# Fitting a nanobody to profilin-2

The target is isoform IIb of profilin-2, a small actin-binding protein. The site spans its N-terminal and C-terminal helices and the chain ends beside them, a surface where aromatic and aliphatic side chains lie among polar and charged ones.

Target sequence: MAGWQSYVDNLMCDGCCQEAAIVGYCDAKYVWAATAGGVFQSITPIEIDMIVGKDREGFFTNGLTLGAKKCSVIRDSLYVDGDCTMDIRTKSQGGEPTYNVAVGRAGRALVIVMGKEGVHGGTLNKKAYELALYLRRSDV

The binder is a nanobody of 116 residues, starting from this sequence: EVQLVESGGGLVQPGRSLTLSCAASGFKLDLFLGGWYRQAPGKQRELVAAIAVSLKRYADSVKGRFTISRDNAKNSIYLQMNSLRPEDTALYYCAAANIPRNLEYWGQGTQVTVSS

Computed backbone of the complex, before any changes:
Amino acid sequence: MAGWQSYVDNLMCDGCCQEAAIVGYCDAKYVWAATAGGVFQSITPIEIDMIVGKDREGFFTNGLTLGAKKCSVIRDSLYVDGDCTMDIRTKSQGGEPTYNVAVGRAGRALVIVMGKEGVHGGTLNKKAYELALYLRRSDV
Amino acid sequence: EVQLVESGGGLVQPGRSLTLSCAASGFKLDLFLGGWYRQAPGKQRELVAAIAVSLKRYADSVKGRFTISRDNAKNSIYLQMNSLRPEDTALYYCAAANIPRNLEYWGQGTQVTVSS
């Protein structure tokens, strides 16, 4: 069995996602595993801080980035017990499609998935939610 | 004592079905990444299917034909193999991993032979 990459591979396997990542947000504040060749492999500690930070309002006005990719925040329930998810959408640059992104928060890590064109945010939210819950039960 | 025990292998004709079972003892599978691997003579061991929570992953060569499942009450992982082909002939291994705790367990394997 491979390490943390195995969870990324399982997130990717149904064909809905163009990339996925497992990202630490506590002492190990960096990407633990990510789809090669996407933007998530380049997520920075500053970007992680924006996702998990105490300011839960500024990103609705200013957006945030993921591996330098500009994004809008659609819905934030990251610190809502029983949910622990966040819905995000990429911003179009040069006429490219927008893509939905979901974040699920475990105890020490984030599960992040970006859908292919046309994949609904609810599908992605469910994937991030379920794996984050599993990792939380495994003390992550 | 930690153990994974595979069963259900055998000789079958092309186009037929088999179900492989993997029973775990000494630990609970529900927090483990489960998987089936196979190794044909002269080839490297390859992933056939993996399951994490409800997320299932398959090798391209078996998509649409094989189904992995887990029954937590029976502490077991299954591989339903349909439309079997001669190239599915291999020794099939069950594996379980808890990545956060750096635990990895393997069974001894069960032989599947698809031949006329």

Numbering runs sequentially along each chain and follows no antibody scheme. All structures and outcomes here are computed, and none comes from an assay. Each step makes one edit to the incumbent, the best design so far, and is compared with it.

## CDR residues around the target's N-terminal segment

Problem 1. Is the Ala52→Gln variant predicted to outperform the incumbent in binding?

Solution. No, it underperforms. Ala52, in the binder's CDR2, rests against target Tyr7, while the glutamine variant has no reliably modelled pose. A polar amide may be costly to bury beside this ring.

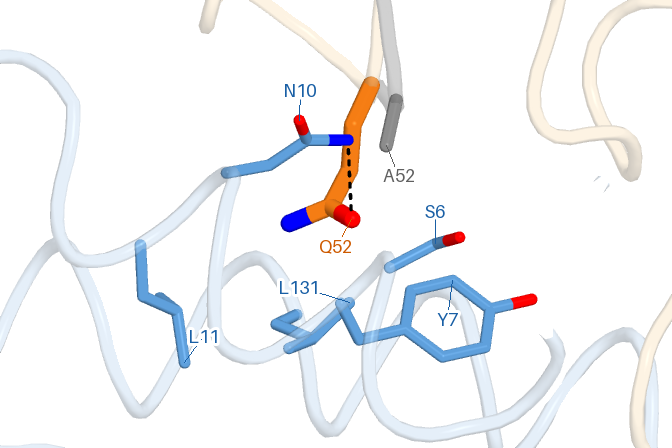
Ala52→Gln near target Tyr7, Asn10 and Leu131, with the old side chain gray, the new one orange and target residues blue. Throughout, dashed lines are the polar contacts of just the one model drawn; the text follows the consensus of the predictions, so the two can differ.

Problem 2. Does the Leu33→Glu variant lose predicted affinity?

Solution. Yes, a great deal. Leu33, in CDR1, lies against target Met1, and with glutamate the binder cannot be placed with confidence. Trading a hydrophobic contact for a charge that prefers water is a plausible cause.

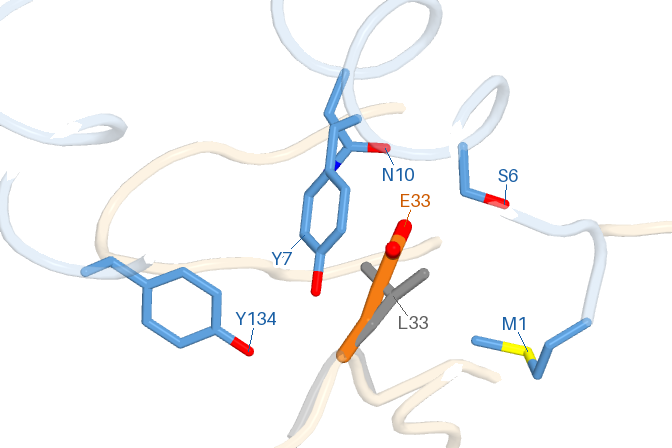
Leu33→Glu, laid onto the earlier pose, near target Met1, Tyr7 and Tyr134.

Problem 3. Is Ala97→Leu expected to let the binder engage the target more strongly?

Solution. No, far less strongly. Ala97, in CDR3, also touches target Met1. The leucine variant yields no dependable pose, so we can only infer that a space suited to a methyl group cannot take a larger, branched side chain.

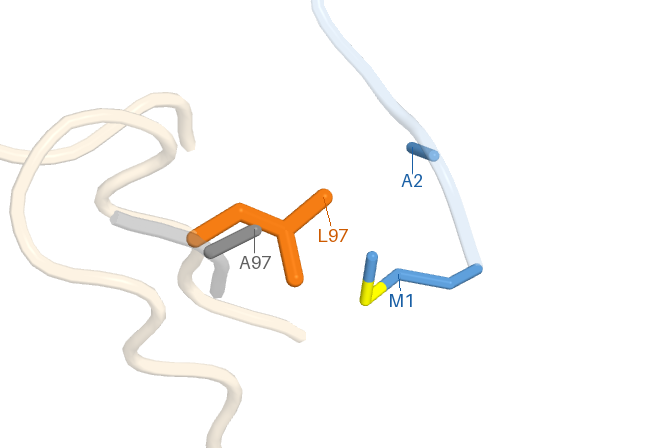
Ala97→Leu beside target Met1 and Ala2.

Problem 4. Does Ala52→Phe reduce the binder's predicted hold on the target?

Solution. Yes, sharply. Alanine meets target Tyr7, but with phenylalanine the arrangement of the complex is uncertain. The rigid ring may be too bulky here. The starting design remains the incumbent.

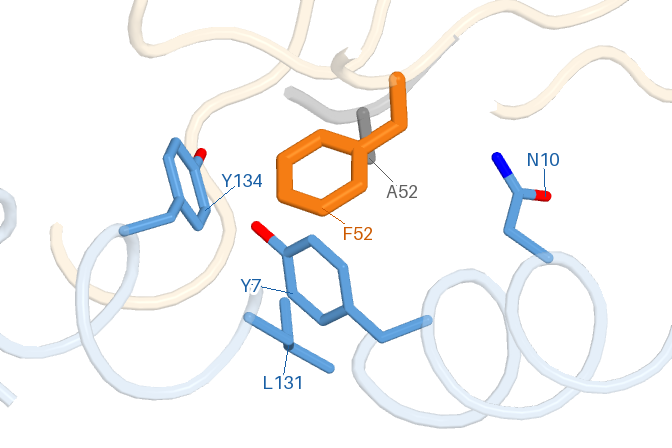
Ala52→Phe among target Tyr7, Asn10, Leu131 and Tyr134.

## The face formed by the target's terminal helices

Problem 5. Is predicted binding preserved in the Leu55→Phe variant?

Solution. Preserved and improved. Leu55, in CDR2, touches target Leu11 and makes a backbone hydrogen bond with Asn10. Phenylalanine lies against target Asn10 and reaches Glu130, Leu131 and Tyr134 on the C-terminal helix. Its broad ring probably helps by covering surface on both helices. Phe55 is carried forward.

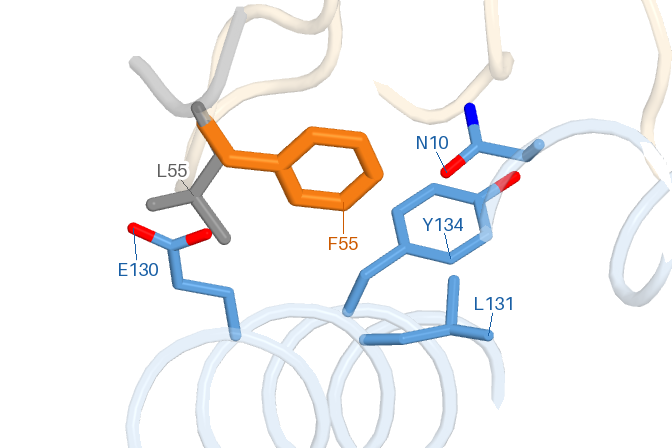
Leu55→Phe, with the old binder laid onto the new pose, near target Asn10, Glu130, Leu131 and Tyr134.

Problem 6. Would you estimate that Ala50→Arg improves, impairs or maintains binding?

Solution. It is predicted to maintain it. Ala50, in CDR2, only grazes target Asn10, whereas arginine contacts Ser6 and Asn10 and adds a backbone hydrogen bond with the latter. The pose shifts, however, and binder Leu47 leaves target Asn10 and Cys13, among other changes. Gains and losses may cancel, and Ala50 stays.

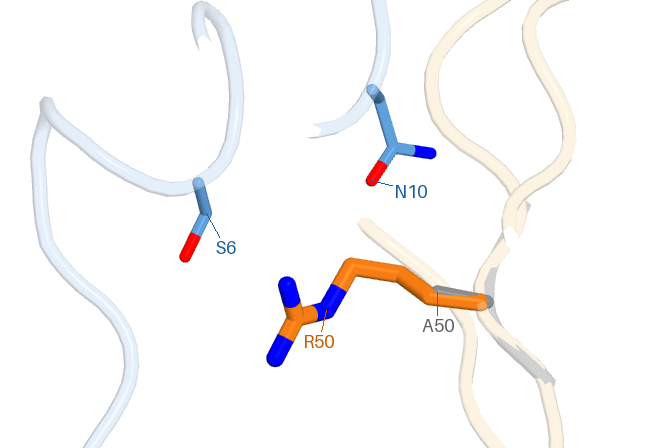
Ala50→Arg, with the old binder laid onto the new pose, beside target Ser6 and Asn10.

Problem 7. Does the Ile99→Leu variant outperform the incumbent in modelled binding?

Solution. No, it falls far short. Ile99, in CDR3, sits against target Gly3, Trp4 and Tyr7, with a backbone hydrogen bond to Tyr7. Leucine gives no trustworthy pose. The two side chains are equal in size, which suggests that branching farther from the backbone fits poorly.

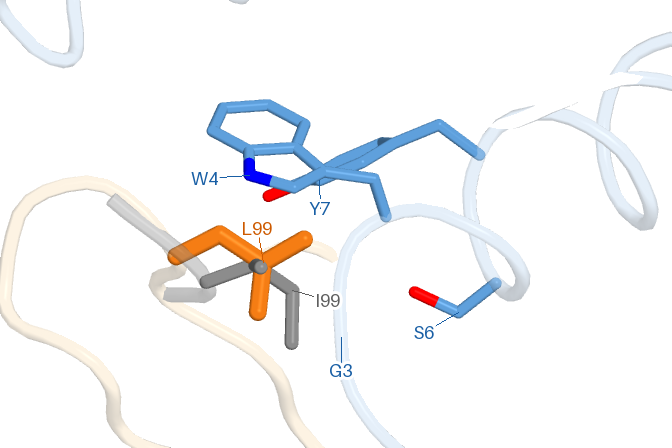
Ile99→Leu near target Gly3, Trp4 and Tyr7.

Problem 8. Is the Leu33→Gln variant computed to lose affinity?

Solution. Yes, and the loss is large. In this incumbent, Leu33 contacts target Tyr7 and Tyr134 and has a backbone hydrogen bond to Tyr134. The variant's placement is unresolved. Since neutral glutamine also fares badly, losing hydrophobic packing seems to matter even without an added charge.

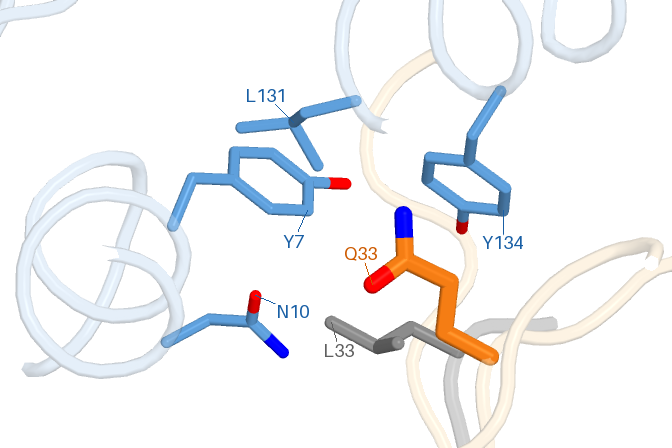
Leu33→Gln, laid onto the earlier pose, near target Tyr7, Asn10 and Tyr134.

Problem 9. Will Ala52→Leu let the binder engage the target more strongly in the prediction?

Solution. Yes, more strongly. Ala52 now touches target Tyr134, while leucine reaches Tyr7, Asn10, Leu131 and Tyr134, apparently filling space between the helices. As the pose shifts, binder Leu33 meets target Met1, binder Val53 meets target Tyr134, and binder Ser54 hydrogen-bonds to target Glu130. In exchange, the binder gives up Leu33's backbone bond and Leu47's contacts with target Asn10 and Cys13. Leu52 joins Phe55 in the incumbent.

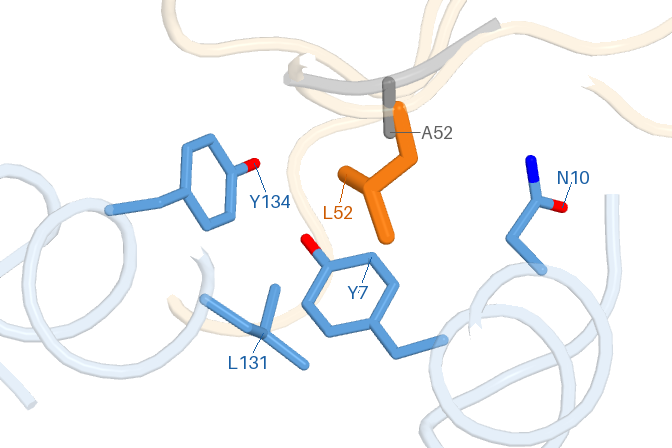
Ala52→Leu, with the old binder laid onto the new pose, among target Tyr7, Asn10, Leu131 and Tyr134.

Problem 10. Does Arg57→Asp loosen the binder's modelled hold?

Solution. Yes, greatly. Arg57, in CDR2, forms a salt bridge with target Asp9 and leans on Cys13. No confident complex emerges with aspartate, which would presumably replace that attraction with repulsion between two acids.

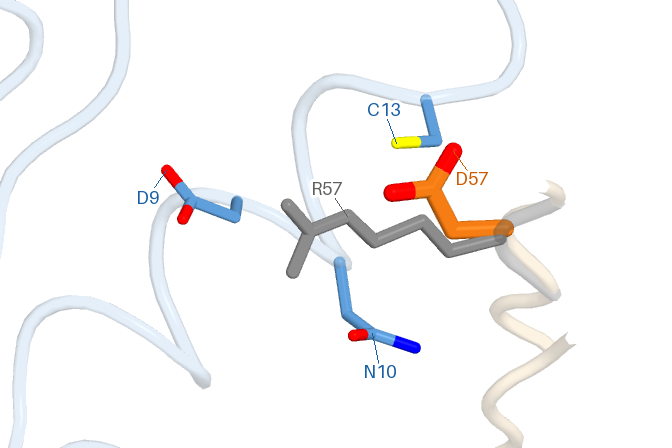
Arg57→Asp, laid onto the earlier pose, beside target Asp9, Asn10 and Cys13.

Problem 11. Is binding expected to be preserved in the Leu52→Phe variant?

Solution. No, it is much reduced. Leucine nestles among target Tyr7, Asn10, Leu131 and Tyr134, while phenylalanine again leaves the pose in doubt. Taken together, the variants suggest that alanine underfills this space, glutamine is too polar and phenylalanine is too large.

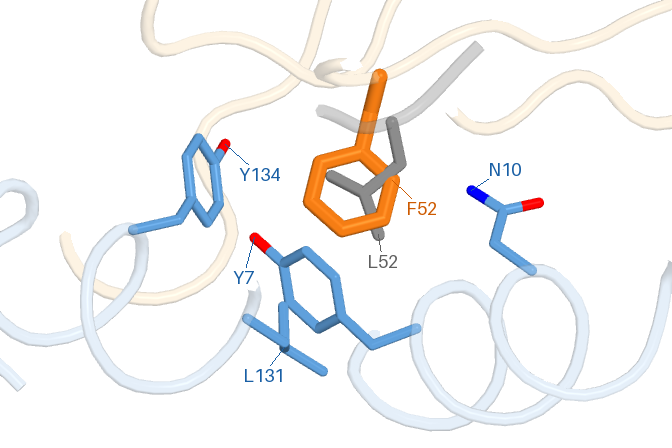
Leu52→Phe among target Tyr7, Asn10, Leu131 and Tyr134.

## CDR3 and CDR1 around target Trp4 and Tyr7

Problem 12. Is Ile99→Ala likely to improve, impair or maintain binding?

Solution. It is predicted to improve it. Alanine keeps isoleucine's contacts with target Gly3, Trp4 and Tyr7, including the backbone hydrogen bond. Binder Phe32 gains a backbone bond to target Tyr134, while binder Pro100 loses touch with target Tyr7 and Ser138. The contacts do not clearly explain the gain, though a smaller side chain may let the loop settle more easily. Ala99 is carried forward.

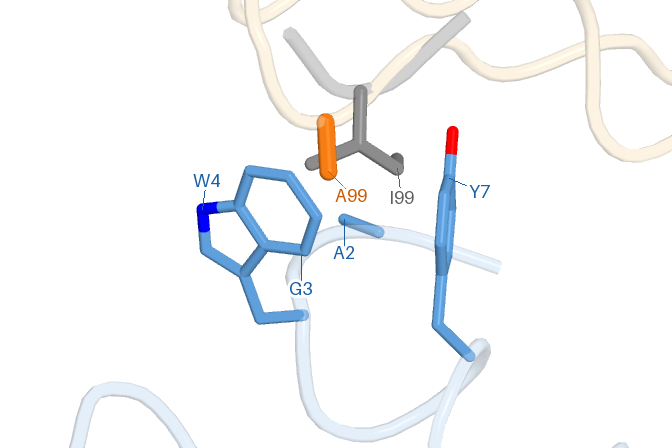
Ile99→Ala near target Gly3, Trp4 and Tyr7.

Problem 13. Can we say that the Asn98→Arg variant outperforms the incumbent in predicted binding?

Solution. No, it underperforms. Asn98, in CDR3, only brushes target Tyr7, and arginine adds merely glancing contact with Ser138 and Asp139. Meanwhile Tyr37, in the binder's framework, loses its hydrogen bond to the backbone of target Met1, which may account for the decline.

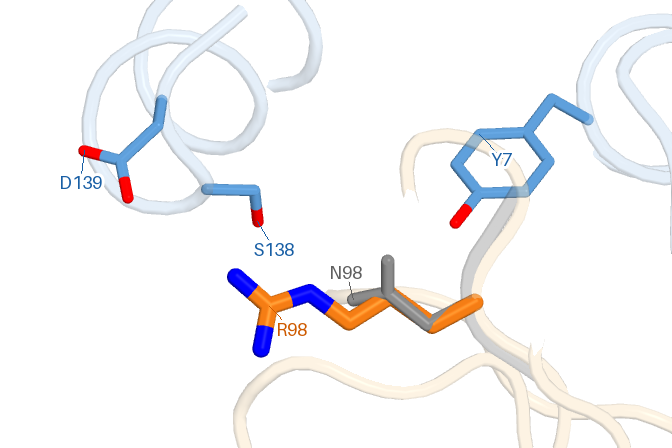
Asn98→Arg near target Tyr7, Ser138 and Asp139.

Problem 14. Does the Pro100→Phe variant lose computed affinity?

Solution. No, it stays about the same. Pro100, in CDR3, contacts target Trp4 and Val140. Phenylalanine keeps both and reaches target Arg108, but binder Leu31 parts from target Arg137. The position seems to have room for a ring without profiting from it, and Pro100 stays.

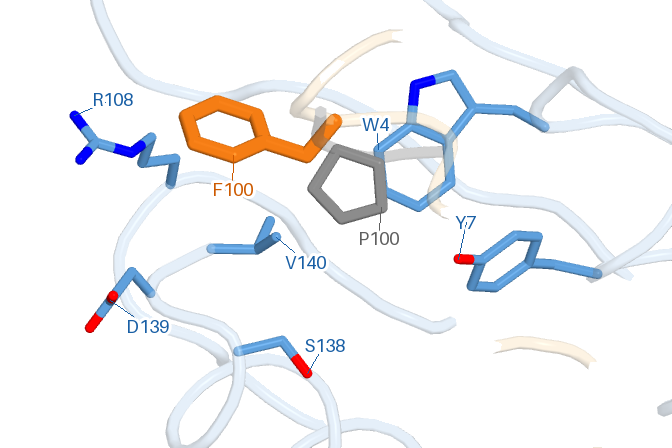
Pro100→Phe near target Trp4, Arg108 and Val140.

Problem 15. On the present incumbent, is Leu33→Glu predicted to make the binder engage more strongly?

Solution. No, less strongly. Leucine here touches target Met1, Ser6 and Tyr7. Glutamate keeps Met1 and hydrogen-bonds to target Ser6 and Asn10, as binder Arg57 now does too. Yet its Tyr7 contact goes, binder Leu52 leaves target Leu131, and binder Phe32 and Phe55 lose backbone hydrogen bonds. The new bonds apparently cannot repay these losses and the cost of burying a charge.

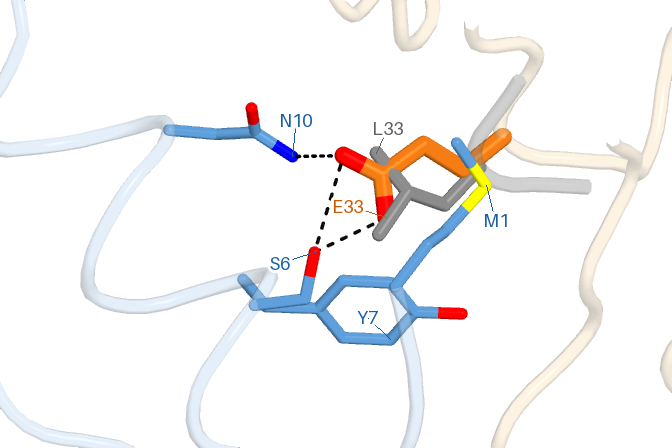
Leu33→Glu among target Met1, Ser6, Tyr7 and Asn10.

Problem 16. Does Ala99→Gly reduce how well the binder is expected to hold on?

Solution. Yes, by a wide margin. Glycine retains the backbone hydrogen bond to target Tyr7 but loses alanine's packing against Gly3, Trp4 and Tyr7. The methyl group appears to matter, and glycine may also make the loop too flexible.

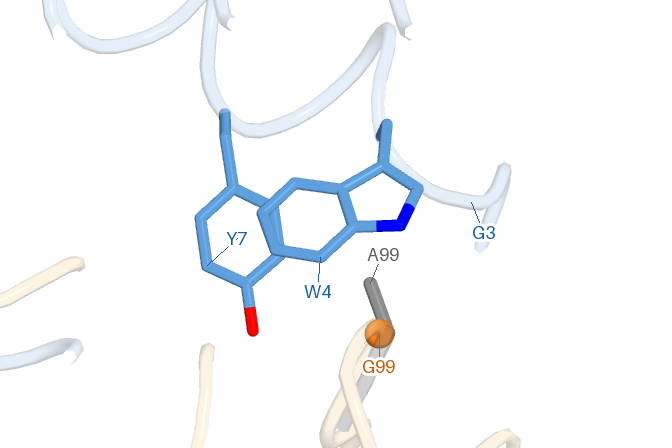
Ala99→Gly beside target Gly3, Trp4 and Tyr7.

## The whole interface

The best design carries Leu55→Phe, Ala52→Leu and Ile99→Ala. It is predicted to bind far better than the start, and its interface is modelled with confidence.

Final sequence: EVQLVESGGGLVQPGRSLTLSCAASGFKLDLFLGGWYRQAPGKQRELVAAILVSFKRYADSVKGRFTISRDNAKNSIYLQMNSLRPEDTALYYCAAANAPRNLEYWGQGTQVTVSS

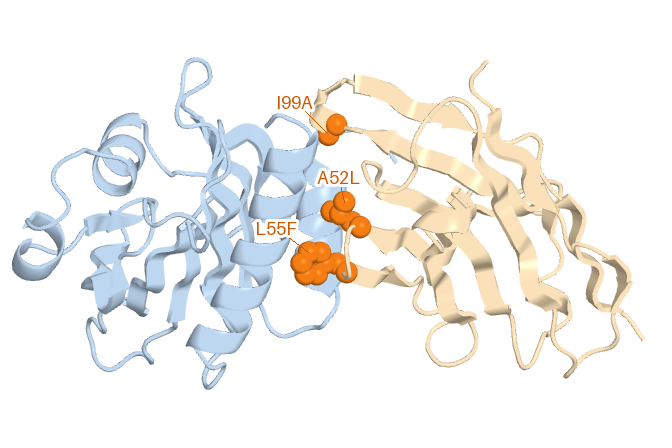
The final complex, with the target pale blue, the binder pale orange and the side chains that differ from the start as orange spheres.

The predictions favor a binder that bridges the target's terminal helices with well-fitted hydrophobic side chains. Leucine suits binder position 52, between target Tyr7 and Tyr134. Phenylalanine suits position 55, where it finally lies against target Asn10, Leu11 and Lys127. At position 33, leucine is preferred to either polar replacement. Near the target's N-terminus, small side chains fare best, with alanine at binder positions 97 and 99, while position 100 accepts proline or phenylalanine.

Around this core, the modelled charges are complementary: binder Arg57 pairs with target Asp9, binder Asp30 with target Arg137, and binder Arg101 with target Asp139, although only the first pair is probed by an edit.

In the binder, the predictions argue against aspartate at 57, glutamate or glutamine at 33, glutamine or phenylalanine at 52, leucine at 97 or 99, arginine at 98 and glycine at 99. Overall, they favor nonpolar side chains sized to each space in the core, with opposite charges paired around it.